Antibody mutations against an excisionase-family DNA-binding protein

Our target is a DNA binding domain-containing protein of the excisionase family, from Pseudonocardiaceae: MADKTPPAYLPVSEAAAHLSVSEVTIRRAIRAGKLPHIRLGRLVRVAVDDLDAFAAAHRVAGVTRDPQ

We start from this antibody Fv, numbered sequentially along each chain: VH: QVQLVQSGAEVKKPGASVKVSCKASGYTFTSSTMHWVRQAPGQGLEWMGRILIKYGLTKYAPRLQDRVTMTRDTSTSTVYMELSSLRSEDTAVYYCARLGDLSDDEDLYIQYWGQGTTVTVSS VL: DVVMTQSPLSLPVTLGQPASISCKSSQSLIIFGDNNNLNWFQQRPGQSPRRLIYKISNRDSGVPDRFSGSGSGTDFTLKISRVEAEDVGVYYCMQRDMISDTFGQGTRLEIK

Predicted starting complex, target first:
Amino acid sequence: MADKTPPAYLPVSEAAAHLSVSEVTIRRAIRAGKLPHIRLGRLVRVAVDDLDAFAAAHRVAGVTRDPQ
Amino acid sequence: QVQLVQSGAEVKKPGASVKVSCKASGYTFTSSTMHWVRQAPGQGLEWMGRILIKYGLTKYAPRLQDRVTMTRDTSTSTVYMELSSLRSEDTAVYYCARLGDLSDDEDLYIQYWGQGTTVTVSS
Amino acid sequence: DVVMTQSPLSLPVTLGQPASISCKSSQSLIIFGDNNNLNWFQQRPGQSPRRLIYKISNRDSGVPDRFSGSGSGTDFTLKISRVEAEDVGVYYCMQRDMISDTFGQGTRLEIK
């Protein structure tokens, strides 16, 4: 059995799969400046750690209920 | 033809571990996410986790996170789910599933499910 | 943790009549303006589950048009316009938040 070490960066399609959201959601987050990214010409790459941080921060930000 | 074929039924004692395999064929294995879902007798579905196969990146259900490990072997097109410290309440049918959640591409929404693997935990 | 609550848990229906299943989440499922984080599954007796609806309202391949999904935020509905014998089974909603997925407890649909 051969496993790859997870890459530091993912393209948009794989970033969307990692977070179980649409590619549009990833692109919106990038356009809004909420998701750090690298641009190499036409290629967009997003760090796995940044995706996980975005998910954690968005979950808190997406809840409008007053915390108890 | 796309197929997900799971390993056979298992009987385990409390405290042991079980490792269920899910062998994929008929599609490009590394272009998908694999989910694991279990169902205890007479109960509903419980999502266990998912693995992004190309990189082995996982997300696990929080209440199972300490006991579940999902891996894959790209050379055999096989995904594994291992559950440790088994308890009687882990008795269930375990399913692997490809749900087509990598893009908006219409072909990626075609779903496939394994046949299920019965794991029985009893003393 | 997001909790998904379905009602009713048991749904006896006369053949040819409509059926409606509610699913409510403990938190909004809107993620960054994207209201697409709810799926519906069907499990017929003795079978593996199958996804019926993805992204709230899109039917999966091979799903009859008598199934429709709707909803937003915390409130979601699966409708069957005219129940057929093959529709007997248990129906589950499933939310997808960026951390994990969660099923509702299920609604058992039976023919009276």

The site is mostly helical. VH sits against target Leu10, Glu14, His18 and Val48 and reaches Ser20 and Asp52. VL covers a largely hydrophobic patch around target Leu19, Val21, Phe54, Ala55 and His58, bordered by polar Thr25 and Arg28. All structures and effects here are a model's predictions, plausible but untested by experiment. Each mutant is built on and compared with the best design so far, the template.

1. We begin with VH Arg50Ala, VH Leu57His and VL Ile31Gln. The arginine hydrogen-bonds to target Ser20 and the His18 backbone, the leucine rests on Pro6, Leu10, His18 and Val48, and the isoleucine meets His58. The mutant ranks far lower. The model cannot place it reliably. Making two hydrophobic contacts polar may be costly, but we cannot single out a mutation.

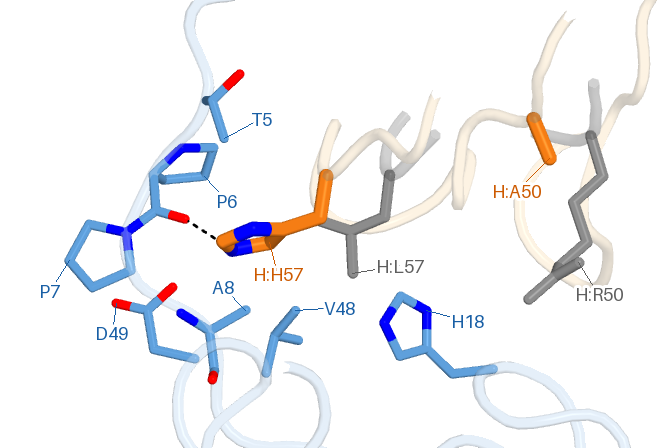
VH Leu57His and Arg50Ala, old side chains gray and new ones orange, with target residues including Pro6, His18 and Val48 in blue. The close-ups each come from a single predicted structure, whose polar contacts are dashed; the discussion ignores those that don't recur across predictions.

2. VH Arg50His and VL Ile31Thr revisit the residues facing target His18, Ser20 and His58. The ranking hardly moves. Both new side chains only graze the target. VH loses polar bonds to target Glu14 and Asp52, but perhaps compensates: its Leu52 packs against Glu14 and His18, and its Lys59 bonds to Ser20.

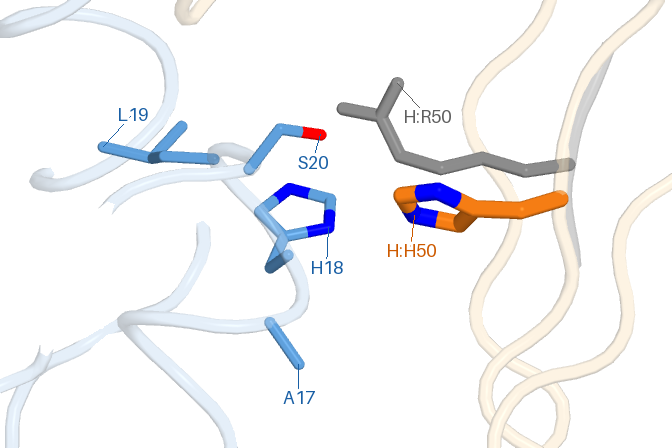
VH Arg50His with target Ala17, His18, Leu19 and Ser20.

3. In CDR-L3, VL Asp97Asn neutralizes a residue that forms a salt bridge with target Arg59. The predicted effect is neutral. The asparagine merely brushes target Leu19 and Ser20, so the bridge seems to contribute little.

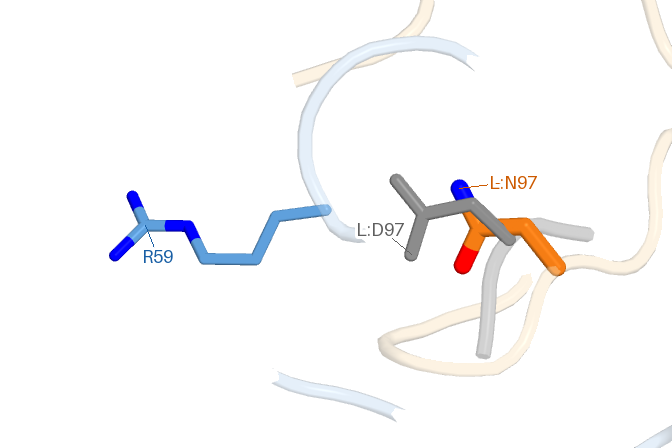
VL Asp97Asn with target Arg59.

4. Next, VL Asn58Asp alters a CDR-L2 residue without stable contacts, and VL Met98Pro replaces one lying across target Leu19, Val21, Phe54, Ala55 and His58. This mutant ranks level with the template. Proline keeps Leu19, Val21 and Ala55, suggesting that methionine's longer reach is dispensable.

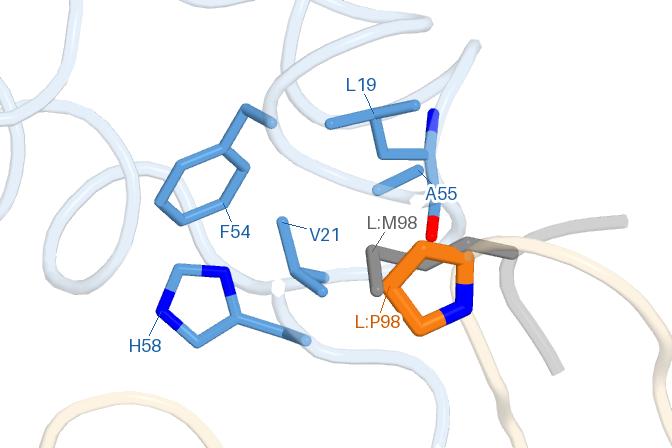
VL Met98Pro with target Leu19, Val21, Phe54, Ala55 and His58.

5. Now take VL Asn36Leu and Arg96Gln. The asparagine has no lasting contact, and the arginine hydrogen-bonds to target Ser20. The pair is predicted to strengthen binding, giving us a new template. Glutamine packs against Ser20, leucine lightly touches target Val21 and His58, and VL Ile31 gains target Phe54. Better hydrophobic coverage may explain this, though either mutation could be responsible.

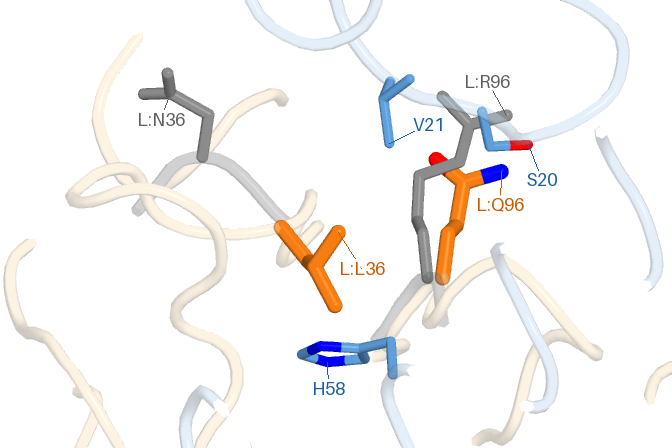
VL Arg96Gln and Asn36Leu with target Ser20, Val21 and His58.

6. VL Ser28Asn changes a CDR-L1 residue that just reaches target Arg65. Predicted binding is essentially unchanged. Asparagine finds no steady partner, as we might expect at the interface's edge.

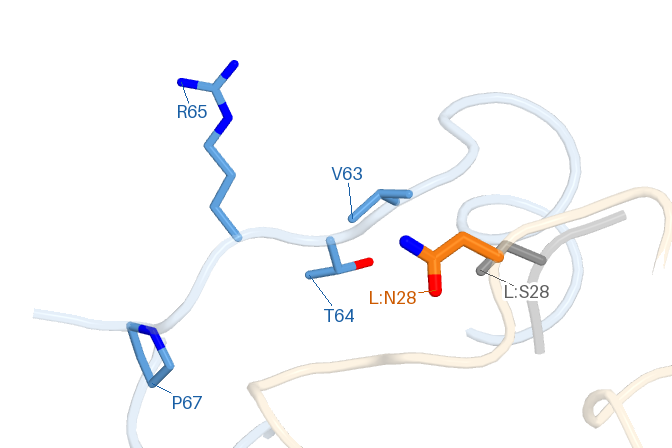
VL Ser28Asn with target Val63, Thr64, Arg65 and Pro67.

7. Here VL Ile31Phe joins VL Asp97Asn and Met98Pro. In this template, the isoleucine contacts target Phe54 and His58, the aspartate has no stable partner, and the methionine spans the hydrophobic patch. The predicted effect is positive, and we carry all three forward. Phenylalanine keeps isoleucine's contacts and adds target Val21 and Thr25. Proline holds Leu19, Val21 and Ala55, while asparagine skims Leu19 and Ser20. The broad aromatic ring is a plausible contributor, but the other two mutations were neutral only on an earlier template, so the credit stays with the combination.

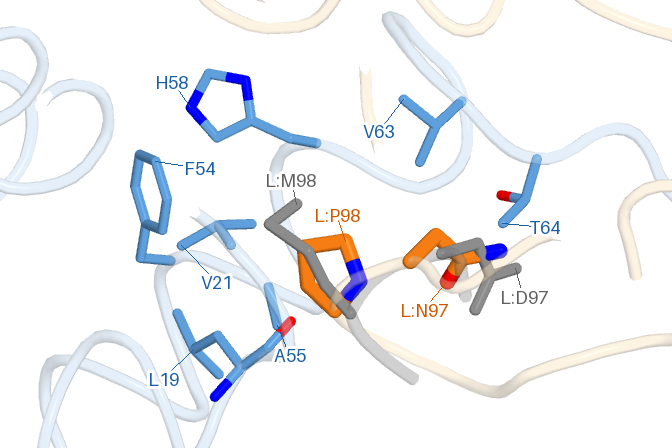
VL Met98Pro and Asp97Asn with target residues including Leu19, Val21, Phe54 and Ala55.

8. VL Phe31Arg exchanges that ring, seated on target Val21, Thr25, Phe54 and His58, for a flexible, charged chain. By the model, this mutant is far less likely to bind. Arginine packs only against target Val60, and bonds to Glu14 and Arg28 disappear elsewhere, despite new ones to Thr25 and Ser20. Since threonine was tolerated here in mutant 2, the trouble is probably a long, charged residue on a hydrophobic surface.

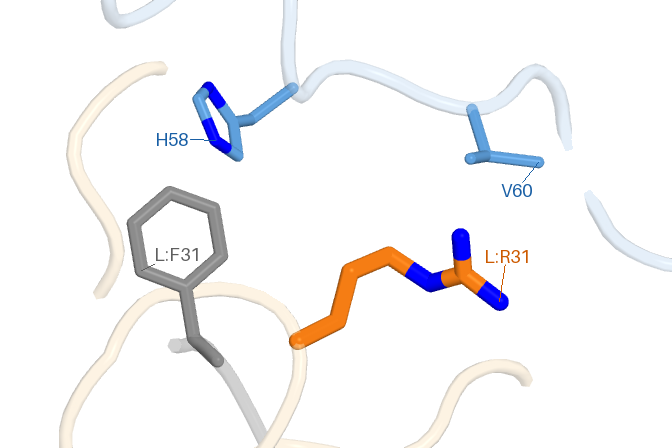
VL Phe31Arg with target His58 and Val60, the old binder overlaid on the new pose.

9. We now combine VH Leu52Ile, VH Asp104Leu and VL Phe32Leu. The original leucine grazes target Glu14 and Ala17, and the aspartate lies near like-charged Glu23. The phenylalanine contacts Ala29, Lys34, Phe54 and His58, with a backbone hydrogen bond to Arg28. The mutant ranks about the same. In a shifted pose, VH Ile52 meets target His18, VH Leu104 brushes Ser13, and VL Leu32 covers Thr25, Ala29 and Phe54, keeping the backbone bond. Lost salt bridges to target Asp3 and Asp52 may offset any relief from repulsion.

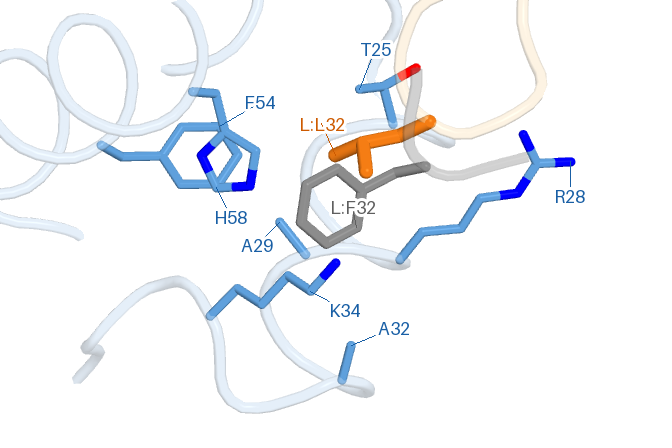
VL Phe32Leu with target residues including Thr25, Arg28, Ala29 and Phe54.

10. VH Leu57Phe enlarges the residue against target Pro6, His18 and Val48, while VL Asp101Ile replaces one in faint contact with Ser20. The predicted effect is strongly negative, and no reliable pose emerges. As in mutant 1, a ring may fit poorly at VH position 57, although neither mutant tests this alone.

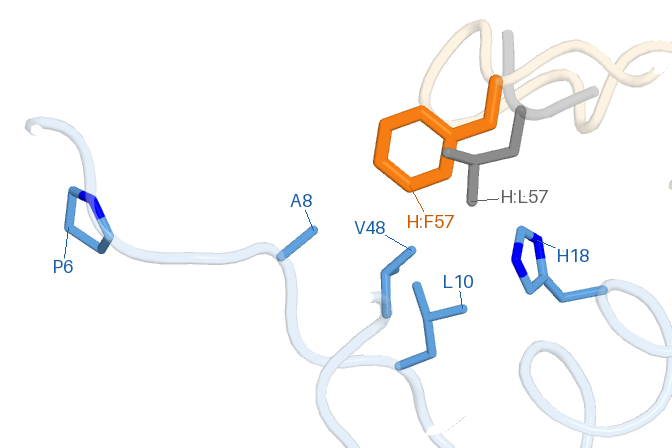
VH Leu57Phe with target Pro6, Ala8, Leu10, His18 and Val48.

11. Back in CDR-L1, VL Asp34Thr changes a hydrogen-bond partner of target Ser22. The model finds binding about as likely as before. Threonine bonds to target Thr25 instead, apparently an even trade.

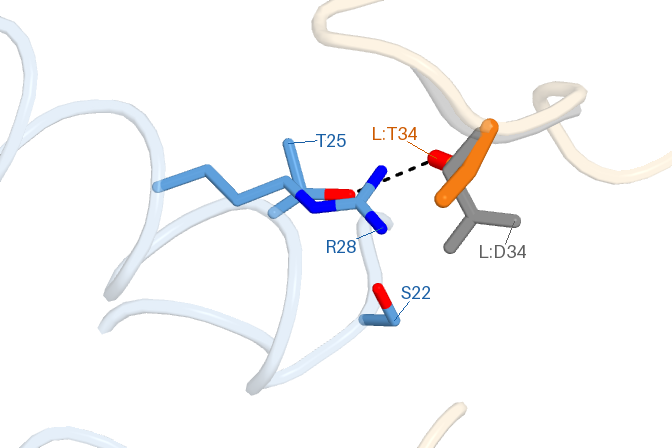
VL Asp34Thr with target Ser22, Thr25 and Arg28.

12. Next door, VL Asn35Pro replaces a residue with no consistent target contact. This mutant ranks higher and becomes the template. Proline makes no steady contact either, but VL Asp34 gains a hydrogen bond to target Thr25 and a salt bridge with Arg28. Meanwhile, VL Gly33 loses its backbone bond to Arg28, and VH loses its polar bonds to target Glu14. Proline restricts the backbone, so it may hold the loop in a shape that presents the aspartate well.

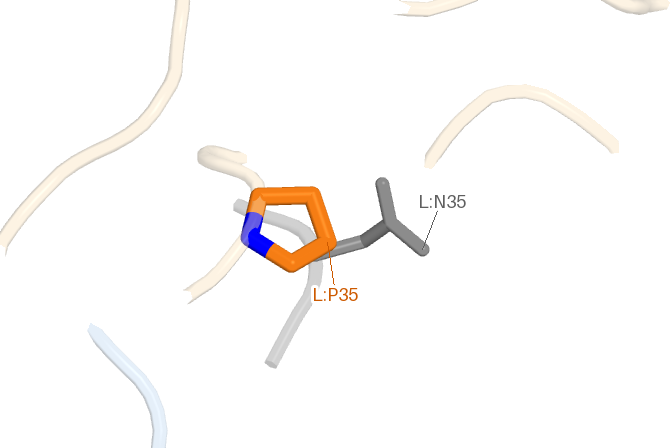
VL Asn35Pro, with no target residue near enough to draw.

13. VH Ser31Asp adds a charge in CDR-H1, where serine has no stable target partner. We see no real change in rank. Aspartate also stays unengaged, which probably explains why.

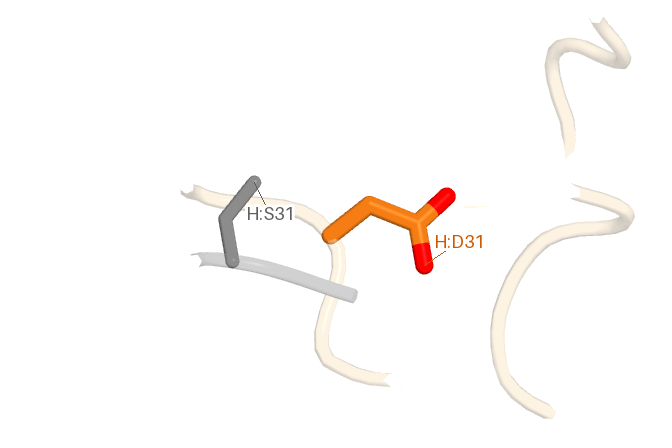
VH Ser31Asp, with no target residue within drawing range.

14. Consider VH Lys59Arg with VH Asp104Tyr. The lysine forms a salt bridge with target Asp52, and the aspartate grazes Glu23. Together they are predicted to leave binding much as it is. Arginine preserves the charge and the bridge. Tyrosine hydrogen-bonds to target Glu14, and the contacts do not explain why that brings no gain.

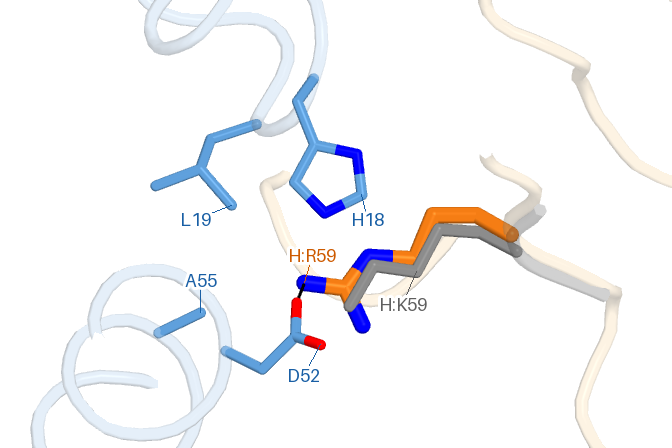
VH Lys59Arg with target His18, Leu19, Asp52 and Ala55.

15. VH Thr33Val swaps a hydroxyl for a methyl on a residue lightly touching target Ala17. The predicted effect is negligible. Valine keeps that touch. New VH packing on target Pro11, Glu14 and Ala17 may balance the loss of VH Arg50's bond to Ser20 and VH Leu57's contact with His18.

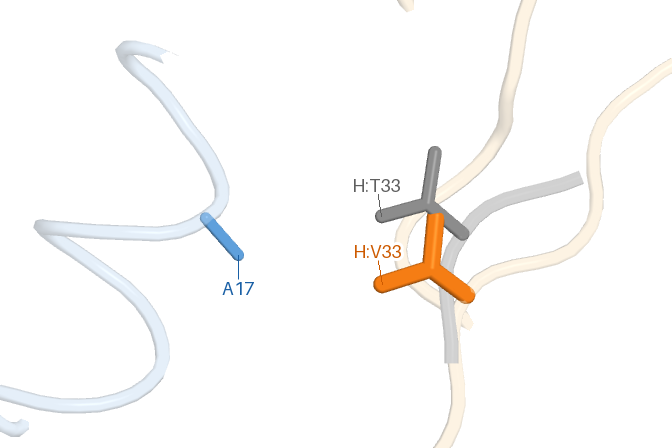
VH Thr33Val with target Ala17.

The best design is mutant 12, which ranks far higher than the start and carries VL Ile31Phe, Asn35Pro, Asn36Leu, Arg96Gln, Asp97Asn and Met98Pro: VH: QVQLVQSGAEVKKPGASVKVSCKASGYTFTSSTMHWVRQAPGQGLEWMGRILIKYGLTKYAPRLQDRVTMTRDTSTSTVYMELSSLRSEDTAVYYCARLGDLSDDEDLYIQYWGQGTTVTVSS VL: DVVMTQSPLSLPVTLGQPASISCKSSQSLIFFGDPLNLNWFQQRPGQSPRRLIYKISNRDSGVPDRFSGSGSGTDFTLKISRVEAEDVGVYYCMQQNPISDTFGQGTRLEIK

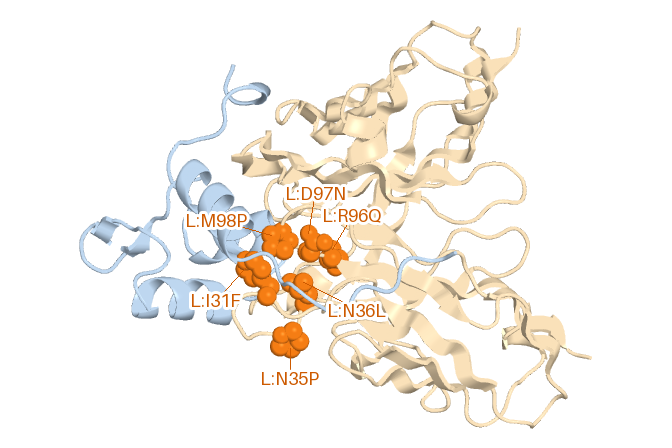
The final complex, target pale blue and binder pale orange, with side chains that differ from the start as orange spheres.

So what does this target want? The predictions favor hydrophobic cover from VL: Phe31 over target Val21, Phe54 and His58, Phe32 against Ala29 and Phe54, and proline or methionine at position 98 on Leu19 and Ala55. At the polar border, they favor VL Asp34 facing target Thr25 and Arg28, with proline following it in the loop. VL Leu36 and Gln96 are favored as a pair.

In VH, the preferred design keeps Leu52 and Tyr55 against target Glu14, aliphatic Leu57 against Leu10, His18 and Val48, and a positive residue at position 59 opposite Asp52. VH Arg50 bonds to target His18 and Ser20, though a mutant with histidine there holds its rank.

The predictions argue against arginine at VL position 31 and, less certainly, against rings at VH position 57 or the mutations that accompany them. Several salt bridges appear expendable, so the model's preference seems to lie with well-fitted hydrophobic packing and a suitably shaped CDR-L1.